Mutating a nanobody against an HTH merR-type domain-containing protein

The nanobody covered a mostly helical surface of its target, an HTH merR-type domain-containing protein. One helix presented a proline, a serine and an arginine beside several hydrophobic side chains, which joined those of neighbouring helices in a nonpolar patch.

Target sequence: MPFKEKEIEKQYHSIGEVAAMFQVAPSLIRFWESEFEVLKPKKSKKGNRLFSKADIENLRMVYHLVKERGYTIQGAREVLKNRSVQTKDKMEIVKSLEKIREFLVSLKSELK

Starting nanobody: QVQLQESGGGLVQAGGSLRLSCAASGNTSSIVVMGWYRQAPGKEREFVAGISSGGTDYADSVKGRFTISRDNAKNTVYLQMNSLKPEDTAVYYCAATTRRNFDEYWGQGTQVTVSS

The predicted pose of the binder on its target:
């Protein structure tokens, strides 16, 4: 049997699903998209946003900085810009350890 | 703090139109996002339309029929609802999000009933 049936874990999430995951309004996610360069979800032909796992990880970082750590938008931009340039390798190492796995597990439990 | 007051709800026949208004008061300069949500009996609250500096967004079910707009001088957003269907029957809520903490504020809701 093809392994692809098992691989149809959700590759893309709608803005409504992502908004539910973070317990914020979809319009706030669209606003953050306009304010943060790292948030560039693919759009369908109808213009609906399709959030990949990487997009959700970036959104989690934005959420953490502005909602949990209280950064201003400009402060969060500086943190994310420096991380994307220098911390890409470190980011992959840290991601493999804990926070991303916990984040993804939490998101899967709320998709139903 | 931000207070939101919806108005413009009511009973309308299918195919008709209705315009909702949401007036914001209080610390309105901190508002970065405003939008509309709706909740039908027995269903969860769902996104309808939103507006920010990044543009406008709509749920698929209302695209082409509903239009959100904003009058910044009055700190008011509007939802123009055209070609109404019985499925649009719900309590419509206005929501706003502020810049500093991205706190969300909600109005009390206004009933829209579309009869066939």
């Amino acid at each position: 049997m093809p392994f692809k049936e098992k691989e149809i874990e959700k590759q893309y999430h709608s803005i409504g699903e992502v908004a539910a995951m973070f317990q914020v309004a979809p319009s706030l996610i669209r606003f953050w998209e306009s304010e943060f360069e790292v948030l560039k979800p693919k759009k369908s032909k109808k213009g609906n946003r399709l959030f990949s796992k990487a997009d959700i990880e970036n959104l989690r970082m934005v959420y953490h900085l502005v909602k949990e750590r209280g950064y201003t938008i400009q402060g969060a931009r500086e943190v994310l810009k420096n991380r994307s340039v220098q911390t890409k390798d470190k980011m992959e190492i840290v991601k493999s350890l804990e926070k991303i796995r916990e984040f993804l597990v939490s998101l899967k439990s709320e998709l139903k | 703090q931000v207070q939101l007051q919806e108005s413009g709800g009511g009973l309308v026949q299918a195919g008709g139109s209705l315009r909702l208004s949401c007036a914001a008061s209080g610390n309105t300069s901190s508002i970065v996002v405003m939008g509309w949500y709706r909740q039908a009996p027995g269903k969860e609250r769902e996104f309808v339309a939103g507006i920010s500096s990044g543009g406008t967004d709509y749920a698929d079910s209302v695209k082409g029929r509903f239009t959100i707009s904003r009058d910044n001088a009055k700190n008011t957003v509007y939802l123009q609802m055209n070609s109404l269907k019985p499925e649009d029957t719900a309590v419509y809520y206005c929501a706003a999000t502020t810049r500093r903490n991205f706190d969300e504020y909600w109005g009390q809701g206004t009933q829209v009933t579309v009869s066939s």

Residues are numbered sequentially along each chain, not by an antibody convention. At the start, Val32 and Val33 of the binder's CDR1 and Ser52 of CDR2 gathered around target Phe31, while Asp57 of CDR2 formed a salt bridge with target Arg30. Phe102 of CDR3 lay against target Leu28, Phe31, Trp32, Val66 and Ile73. All structures and changes in binding described here were computed, not measured. Each mutant was made from, and compared with, the best design so far, called the working design.

(1) The Gly50Ser mutant looked like an improvement in predicted binding. Gly50, in CDR2, had only grazed target Ser27, whereas the serine hydrogen-bonded to it through both backbone and side chain. The nanobody shifted, bringing its Ile51 and Ser52 into hydrogen bonds with Ser27 too, while its Val33 and Ser52 left target Phe31 and its Tyr37 left target Pro26. The polar network apparently outweighed the lost packing, and this mutant became the working design.

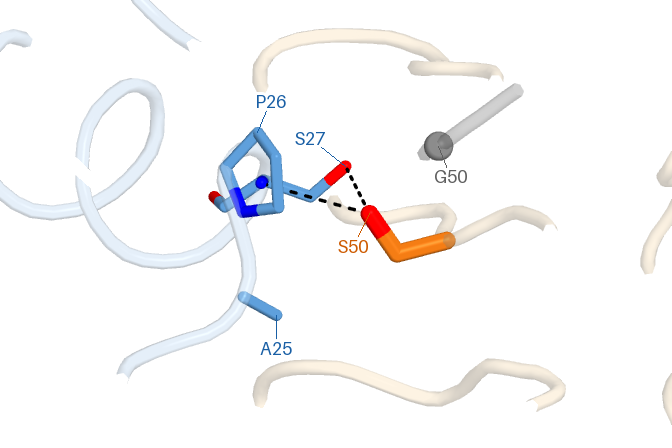
Gly50Ser beside target Ala25, Pro26 and Ser27, with the old residue in gray, the new side chain in orange and target residues in blue. In every panel, a dashed line is a polar contact in that particular model; the text counts only contacts that most of the models share.

(2) The prediction for Val33Gln placed it far below the working design. Val33, in CDR1, had rested against target Ser27 and Leu28, but the mutant could not be positioned reliably on the target. A longer, polar side chain probably fitted poorly where a compact one had met the leucine.

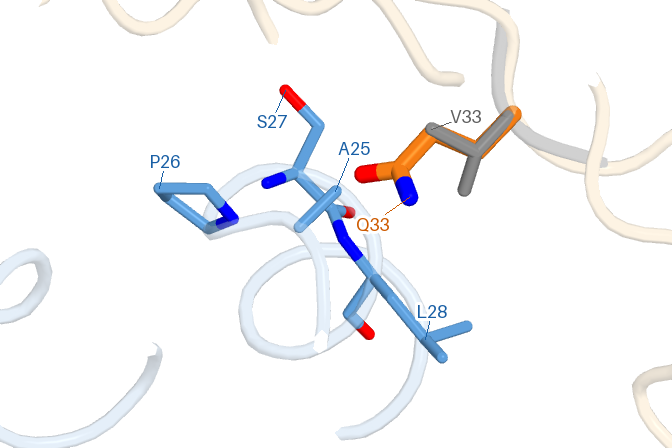
Val33Gln, overlaid on the earlier pose, with target Ala25, Pro26, Ser27 and Leu28.

(3) For Asn101Gly, binding was expected to be much weaker than the working design's. Asn101, in CDR3, had made only glancing contact with target Val66, Lys67 and Gly70, yet the mutant gave no dependable complex. Those contacts hardly explained the loss; glycine may have loosened the loop next to the binder's Phe102.

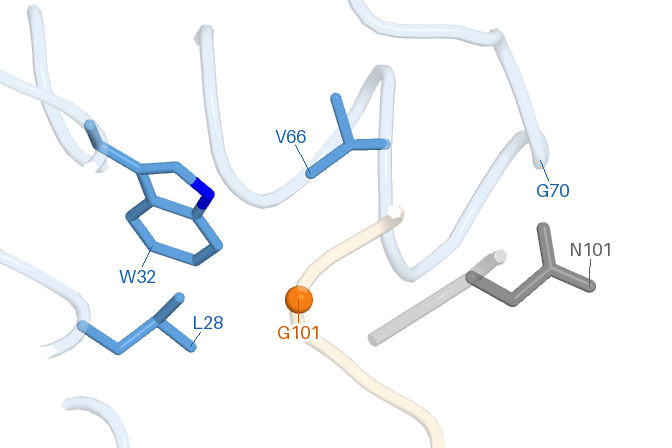
Asn101Gly, overlaid on the earlier pose, with target Leu28, Trp32, Val66 and Gly70.

(4) Val32Ile gave a far worse predicted binder. Val32, in CDR1, had leaned on the ring of target Phe31, and with isoleucine the binding mode became uncertain. The mutation preserved hydrophobicity and added just one methylene group, which suggested that there was little room to spare.

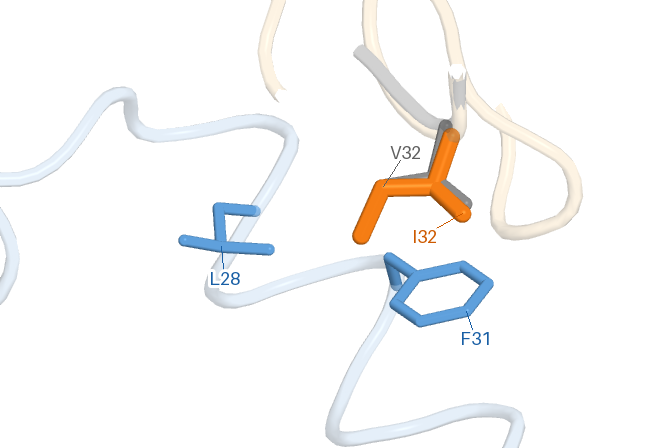
Val32Ile with target Leu28 and Phe31.

(5) With Asn101Ser, the nanobody was predicted to be a much poorer binder than the working design. The asparagine's light contacts with target Val66, Lys67 and Gly70 gave way to an unsettled interface. Since serine is polar and less flexible than glycine, flexibility alone seemed an incomplete explanation at this position. Both replacements were smaller than asparagine, so lost bulk may have mattered.

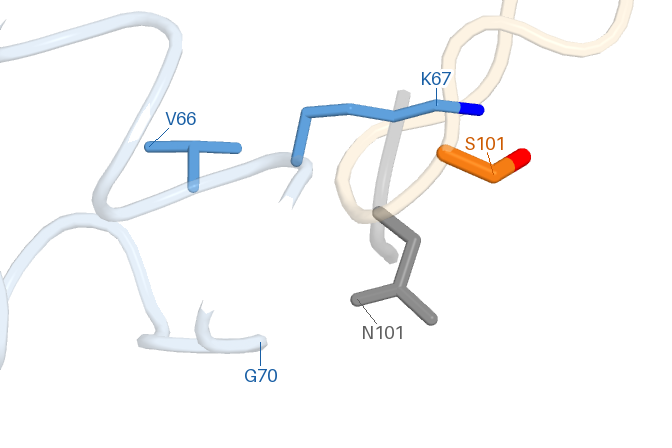
Asn101Ser with target Val66, Lys67 and Gly70.

(6) The complex with the binder bearing Gly54Ala + Asn101Gly was modelled as far looser than that of the working design. Gly54, in CDR2, had just reached target Arg30, and Asn101 had skirted target Val66, Lys67 and Gly70. No trustworthy arrangement emerged for the mutant. Asn101Gly had caused a similar loss alone, so the result said little about the alanine.

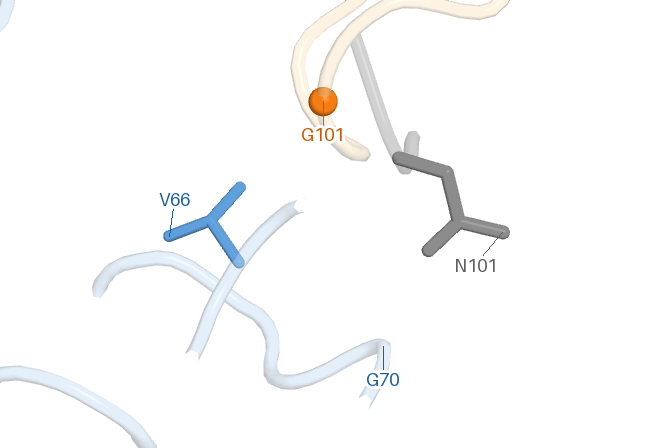
The Asn101Gly mutation of the pair, with target Val66 and Gly70.

(7) The Gly54Ala mutant looked like a step forward in the prediction. Where glycine had scarcely met target Arg30, alanine packed against it. An arginine offers a long flank as well as a charged tip, and a methyl group could plausibly use that surface without crowding it. Asn101Gly had evidently masked this gain in the double mutant. Ala54 joined Ser50 in the working design.

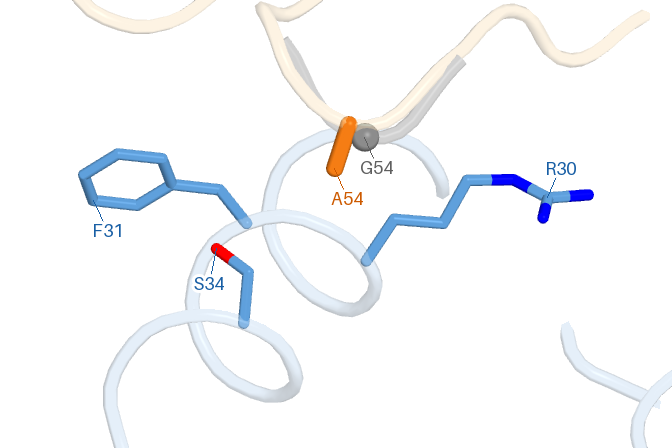
Gly54Ala with target Arg30, Phe31 and Ser34.

(8) The calculation placed Arg99Ala below the working design. Arg99, in CDR3, had brushed target Phe31 and Ile73, whereas alanine kept no lasting contact with the target. The long side chain may have helped cover the edge of the nonpolar patch, although such faint contacts left the cause uncertain.

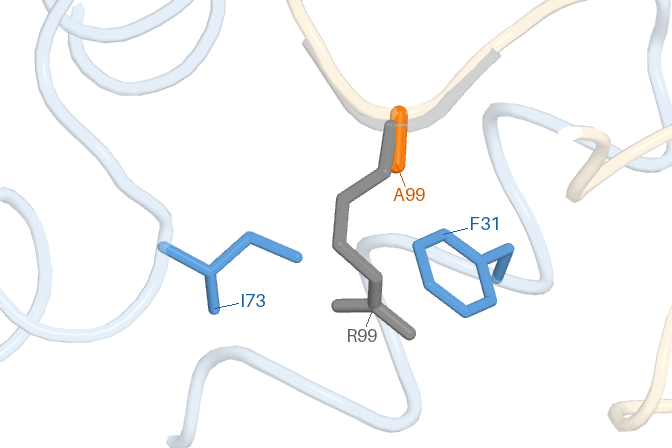
Arg99Ala with target Phe31 and Ile73.

(9) For Arg99Pro, the expected binding was far weaker than the working design's. The arginine that had approached target Phe31 and Ile73 was again removed, and this time no convincing complex formed. Proline restricts the backbone and lacks an amide hydrogen, so it may have distorted CDR3 in a way that alanine did not.

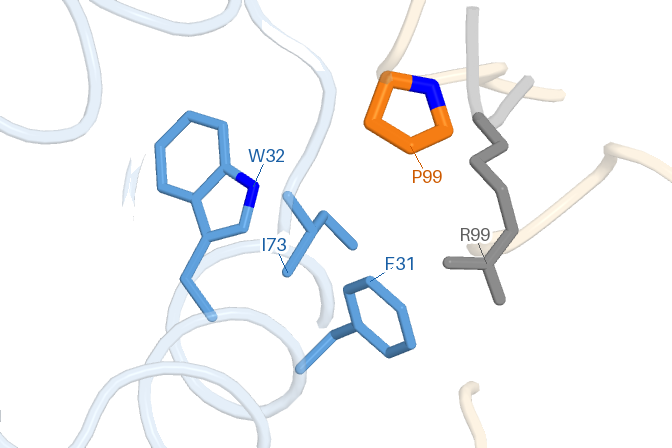
Arg99Pro, overlaid on the earlier pose, with target Phe31, Trp32 and Ile73.

(10) Ser50Gly + Arg99Ala gave a better predicted binder. Position 50 gave up its hydrogen bonds to target Ser27, as did binder Ser52 and Gly55, and Ala99 again made no persistent contact. In exchange, binder Val33 and Ser52 returned to target Phe31, and framework Phe47 met target Ala25. This mutant differed from mutant 8 only at position 50, so with Ala54 and Ala99 present, glycine was preferred to serine, perhaps because of the recovered packing. The value of Ser50 thus seemed to depend on the surrounding sequence; whether Ala99 itself helped here was not tested. The working design became the starting sequence with Gly54Ala + Arg99Ala.

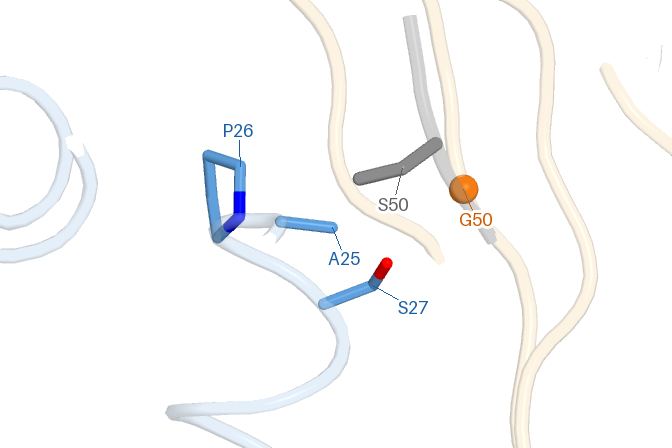
The Ser50Gly mutation of the pair, with target Ala25, Pro26 and Ser27.

(11) With Gly55Asp, the nanobody was computed to be a far poorer binder than the working design. Gly55, in CDR2, had lain at the fringe of target Arg30. Although aspartate offered a complementary charge, the mutant found no well-defined position. The CDR2 turn may have needed a backbone shape that glycine adopts easily, or the new charge may have sat too near binder Asp57.

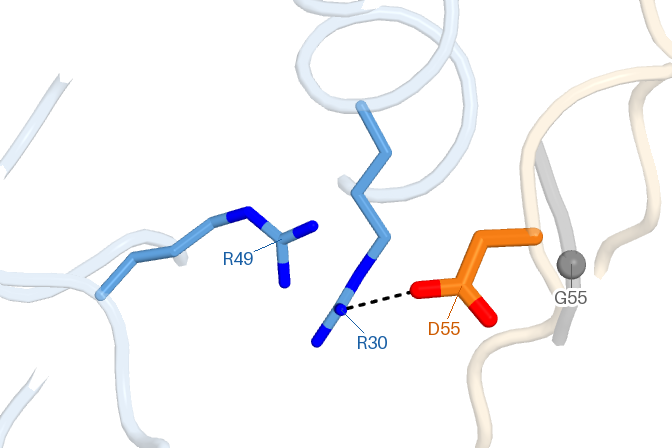
Gly55Asp with target Arg30 and Arg49.

(12) The complex with the binder bearing Asp57Glu + Asn101Phe was predicted to be tighter than that of the working design. Glu57 kept the aspartate's salt bridge to target Arg30 and its packing against Ser27 and Arg30, and the longer side chain also reached target Pro26. Phe101 settled against target Gly70, which asparagine had only skimmed; a glycine leaves backbone exposed for a flat ring to cover. Either mutation could have supplied the gain, and both entered the working design.

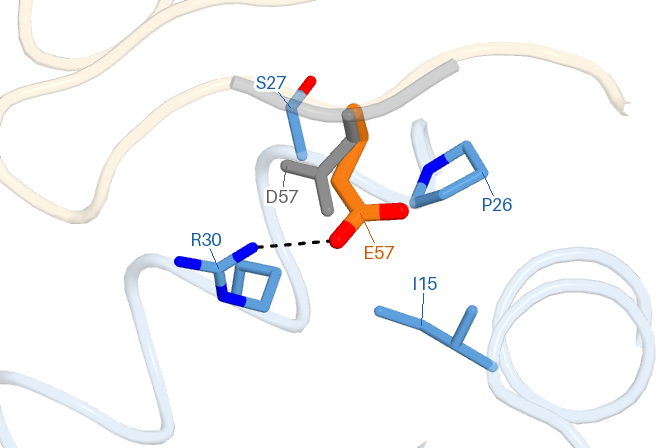
The Asp57Glu mutation of the pair, with target Ile15, Pro26, Ser27 and Arg30.

(13) The Glu57Leu + Thr97Asn mutant looked like a large step backward in predicted binding. Glu57 had paired with target Arg30, and Thr97, in CDR3, had lain against target Leu28, but the mutant's contacts could not be assigned with confidence. Leucine could not form the salt bridge, and asparagine offered a polar amide to a hydrophobic partner. The two possible costs could not be separated.

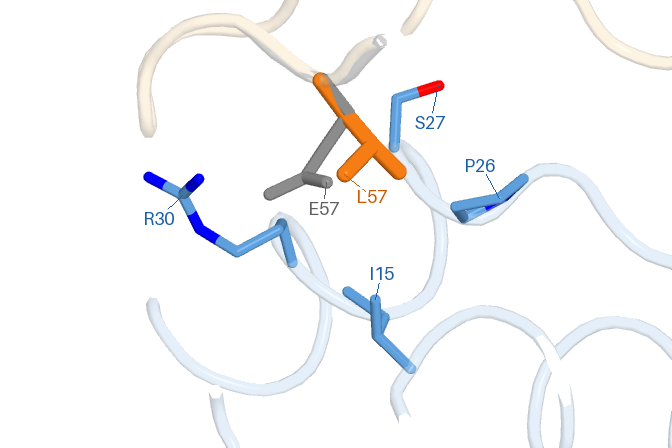
The Glu57Leu mutation of the pair, overlaid on the earlier pose, with target Ile15, Pro26, Ser27 and Arg30.

(14) The prediction for Glu57Asp put it below the working design. Aspartate retained the salt bridge to target Arg30 and the packing against Ser27 and Arg30, but lost Pro26. Because binder Phe101 stayed in place, this reversion isolated a contribution from glutamate, probably through its reach, since the charge was unchanged. Glu57 was kept.

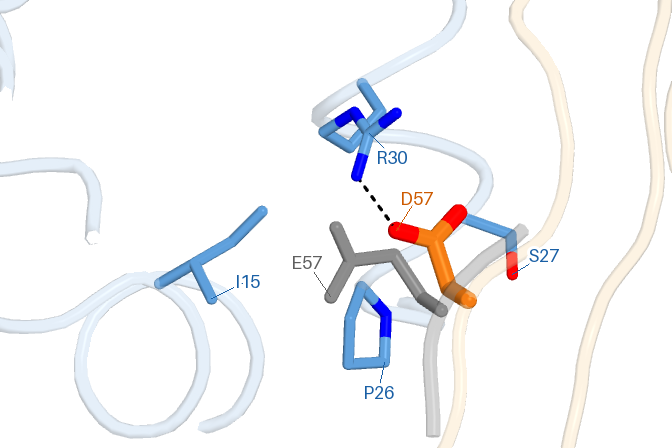
Glu57Asp with target Ile15, Pro26, Ser27 and Arg30.

(15) For Val33Ile, binding was expected to be much weaker than the working design's. Val33 had nestled among target Ser27, Leu28 and Phe31, and the mutant had no reliable fit. Both polar glutamine and nonpolar isoleucine had now fared badly here, pointing to their greater size as the likely shared problem.

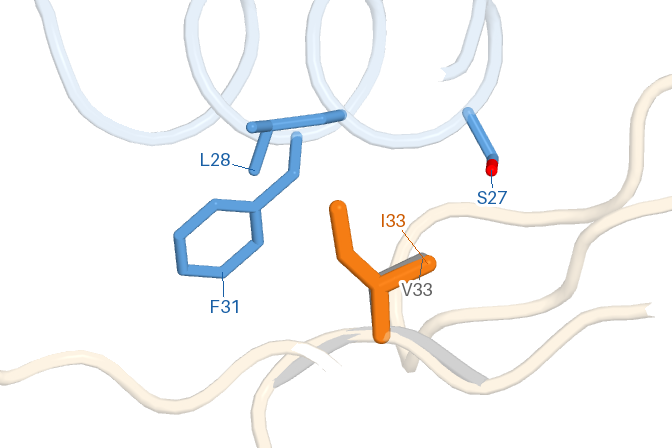
Val33Ile, overlaid on the earlier pose, with target Ser27, Leu28 and Phe31.

(16) Phe102Tyr gave essentially no change in predicted binding. The ring stayed against target Leu28, Trp32 and Val66, and the residue gained a backbone hydrogen bond to target Lys67 while losing Val62 and Ile73. Elsewhere, packing was lost between binder Phe47 and target Ala25, and between binder Glu57 and target Arg30. Gains and losses apparently balanced, and the working design retained Phe102.

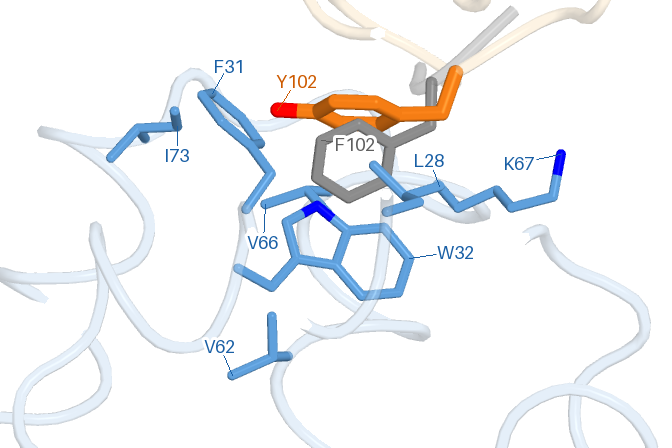
Phe102Tyr with target Leu28, Phe31, Trp32, Val62, Val66, Lys67 and Ile73.

The best design overall was mutant 12, which carried Gly54Ala + Asp57Glu + Arg99Ala + Asn101Phe. It was predicted to bind far better than the starting nanobody, and its interface was modelled with confidence.

Final nanobody: QVQLQESGGGLVQAGGSLRLSCAASGNTSSIVVMGWYRQAPGKEREFVAGISSAGTEYADSVKGRFTISRDNAKNTVYLQMNSLKPEDTAVYYCAATTARFFDEYWGQGTQVTVSS

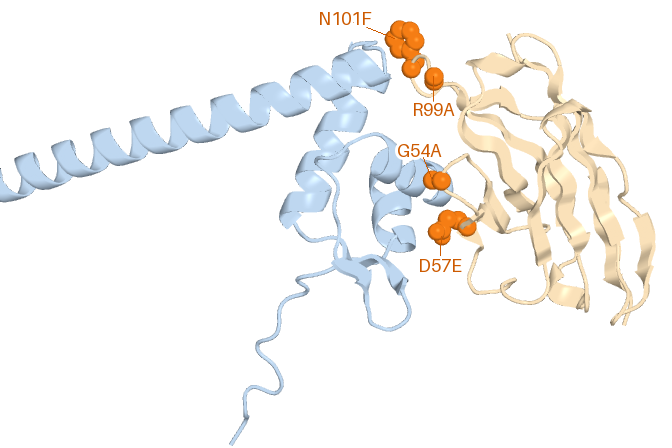
The whole final complex, with the target in pale blue, the binder in pale orange and the side chains that differ from the start as orange spheres.

Around target Arg30, the predictions favored a binder that combined charge with close packing. Glutamate at position 57 supplied the salt bridge while reaching target Pro26, and alanine at 54 packed against the arginine, with backbone hydrogen bonds to it from binder Ala54 and Thr56. Nearby, framework Phe47 covered target Ala25 and Pro26.

On the nonpolar patch, they favored compact valines at binder positions 32 and 33, accompanied by Ser52 against target Phe31 and Thr97 against target Leu28. An aromatic ring at 102 covered target Leu28, Trp32 and Val66, with phenylalanine and tyrosine about equal. Binder Phe101 lay on target Gly70, whose backbone hydrogen-bonded to binder Arg100, although the separate benefit of Phe101 was not established.

The predictions argued against larger side chains at binder positions 32 and 33, glycine or serine at 101, proline at 99, aspartate at 55, and Leu57 combined with Asn97. Positions 50 and 99 were best judged together: alanine at 99 was unfavorable alongside Ser50, but belonged to the best predicted binder alongside Gly50.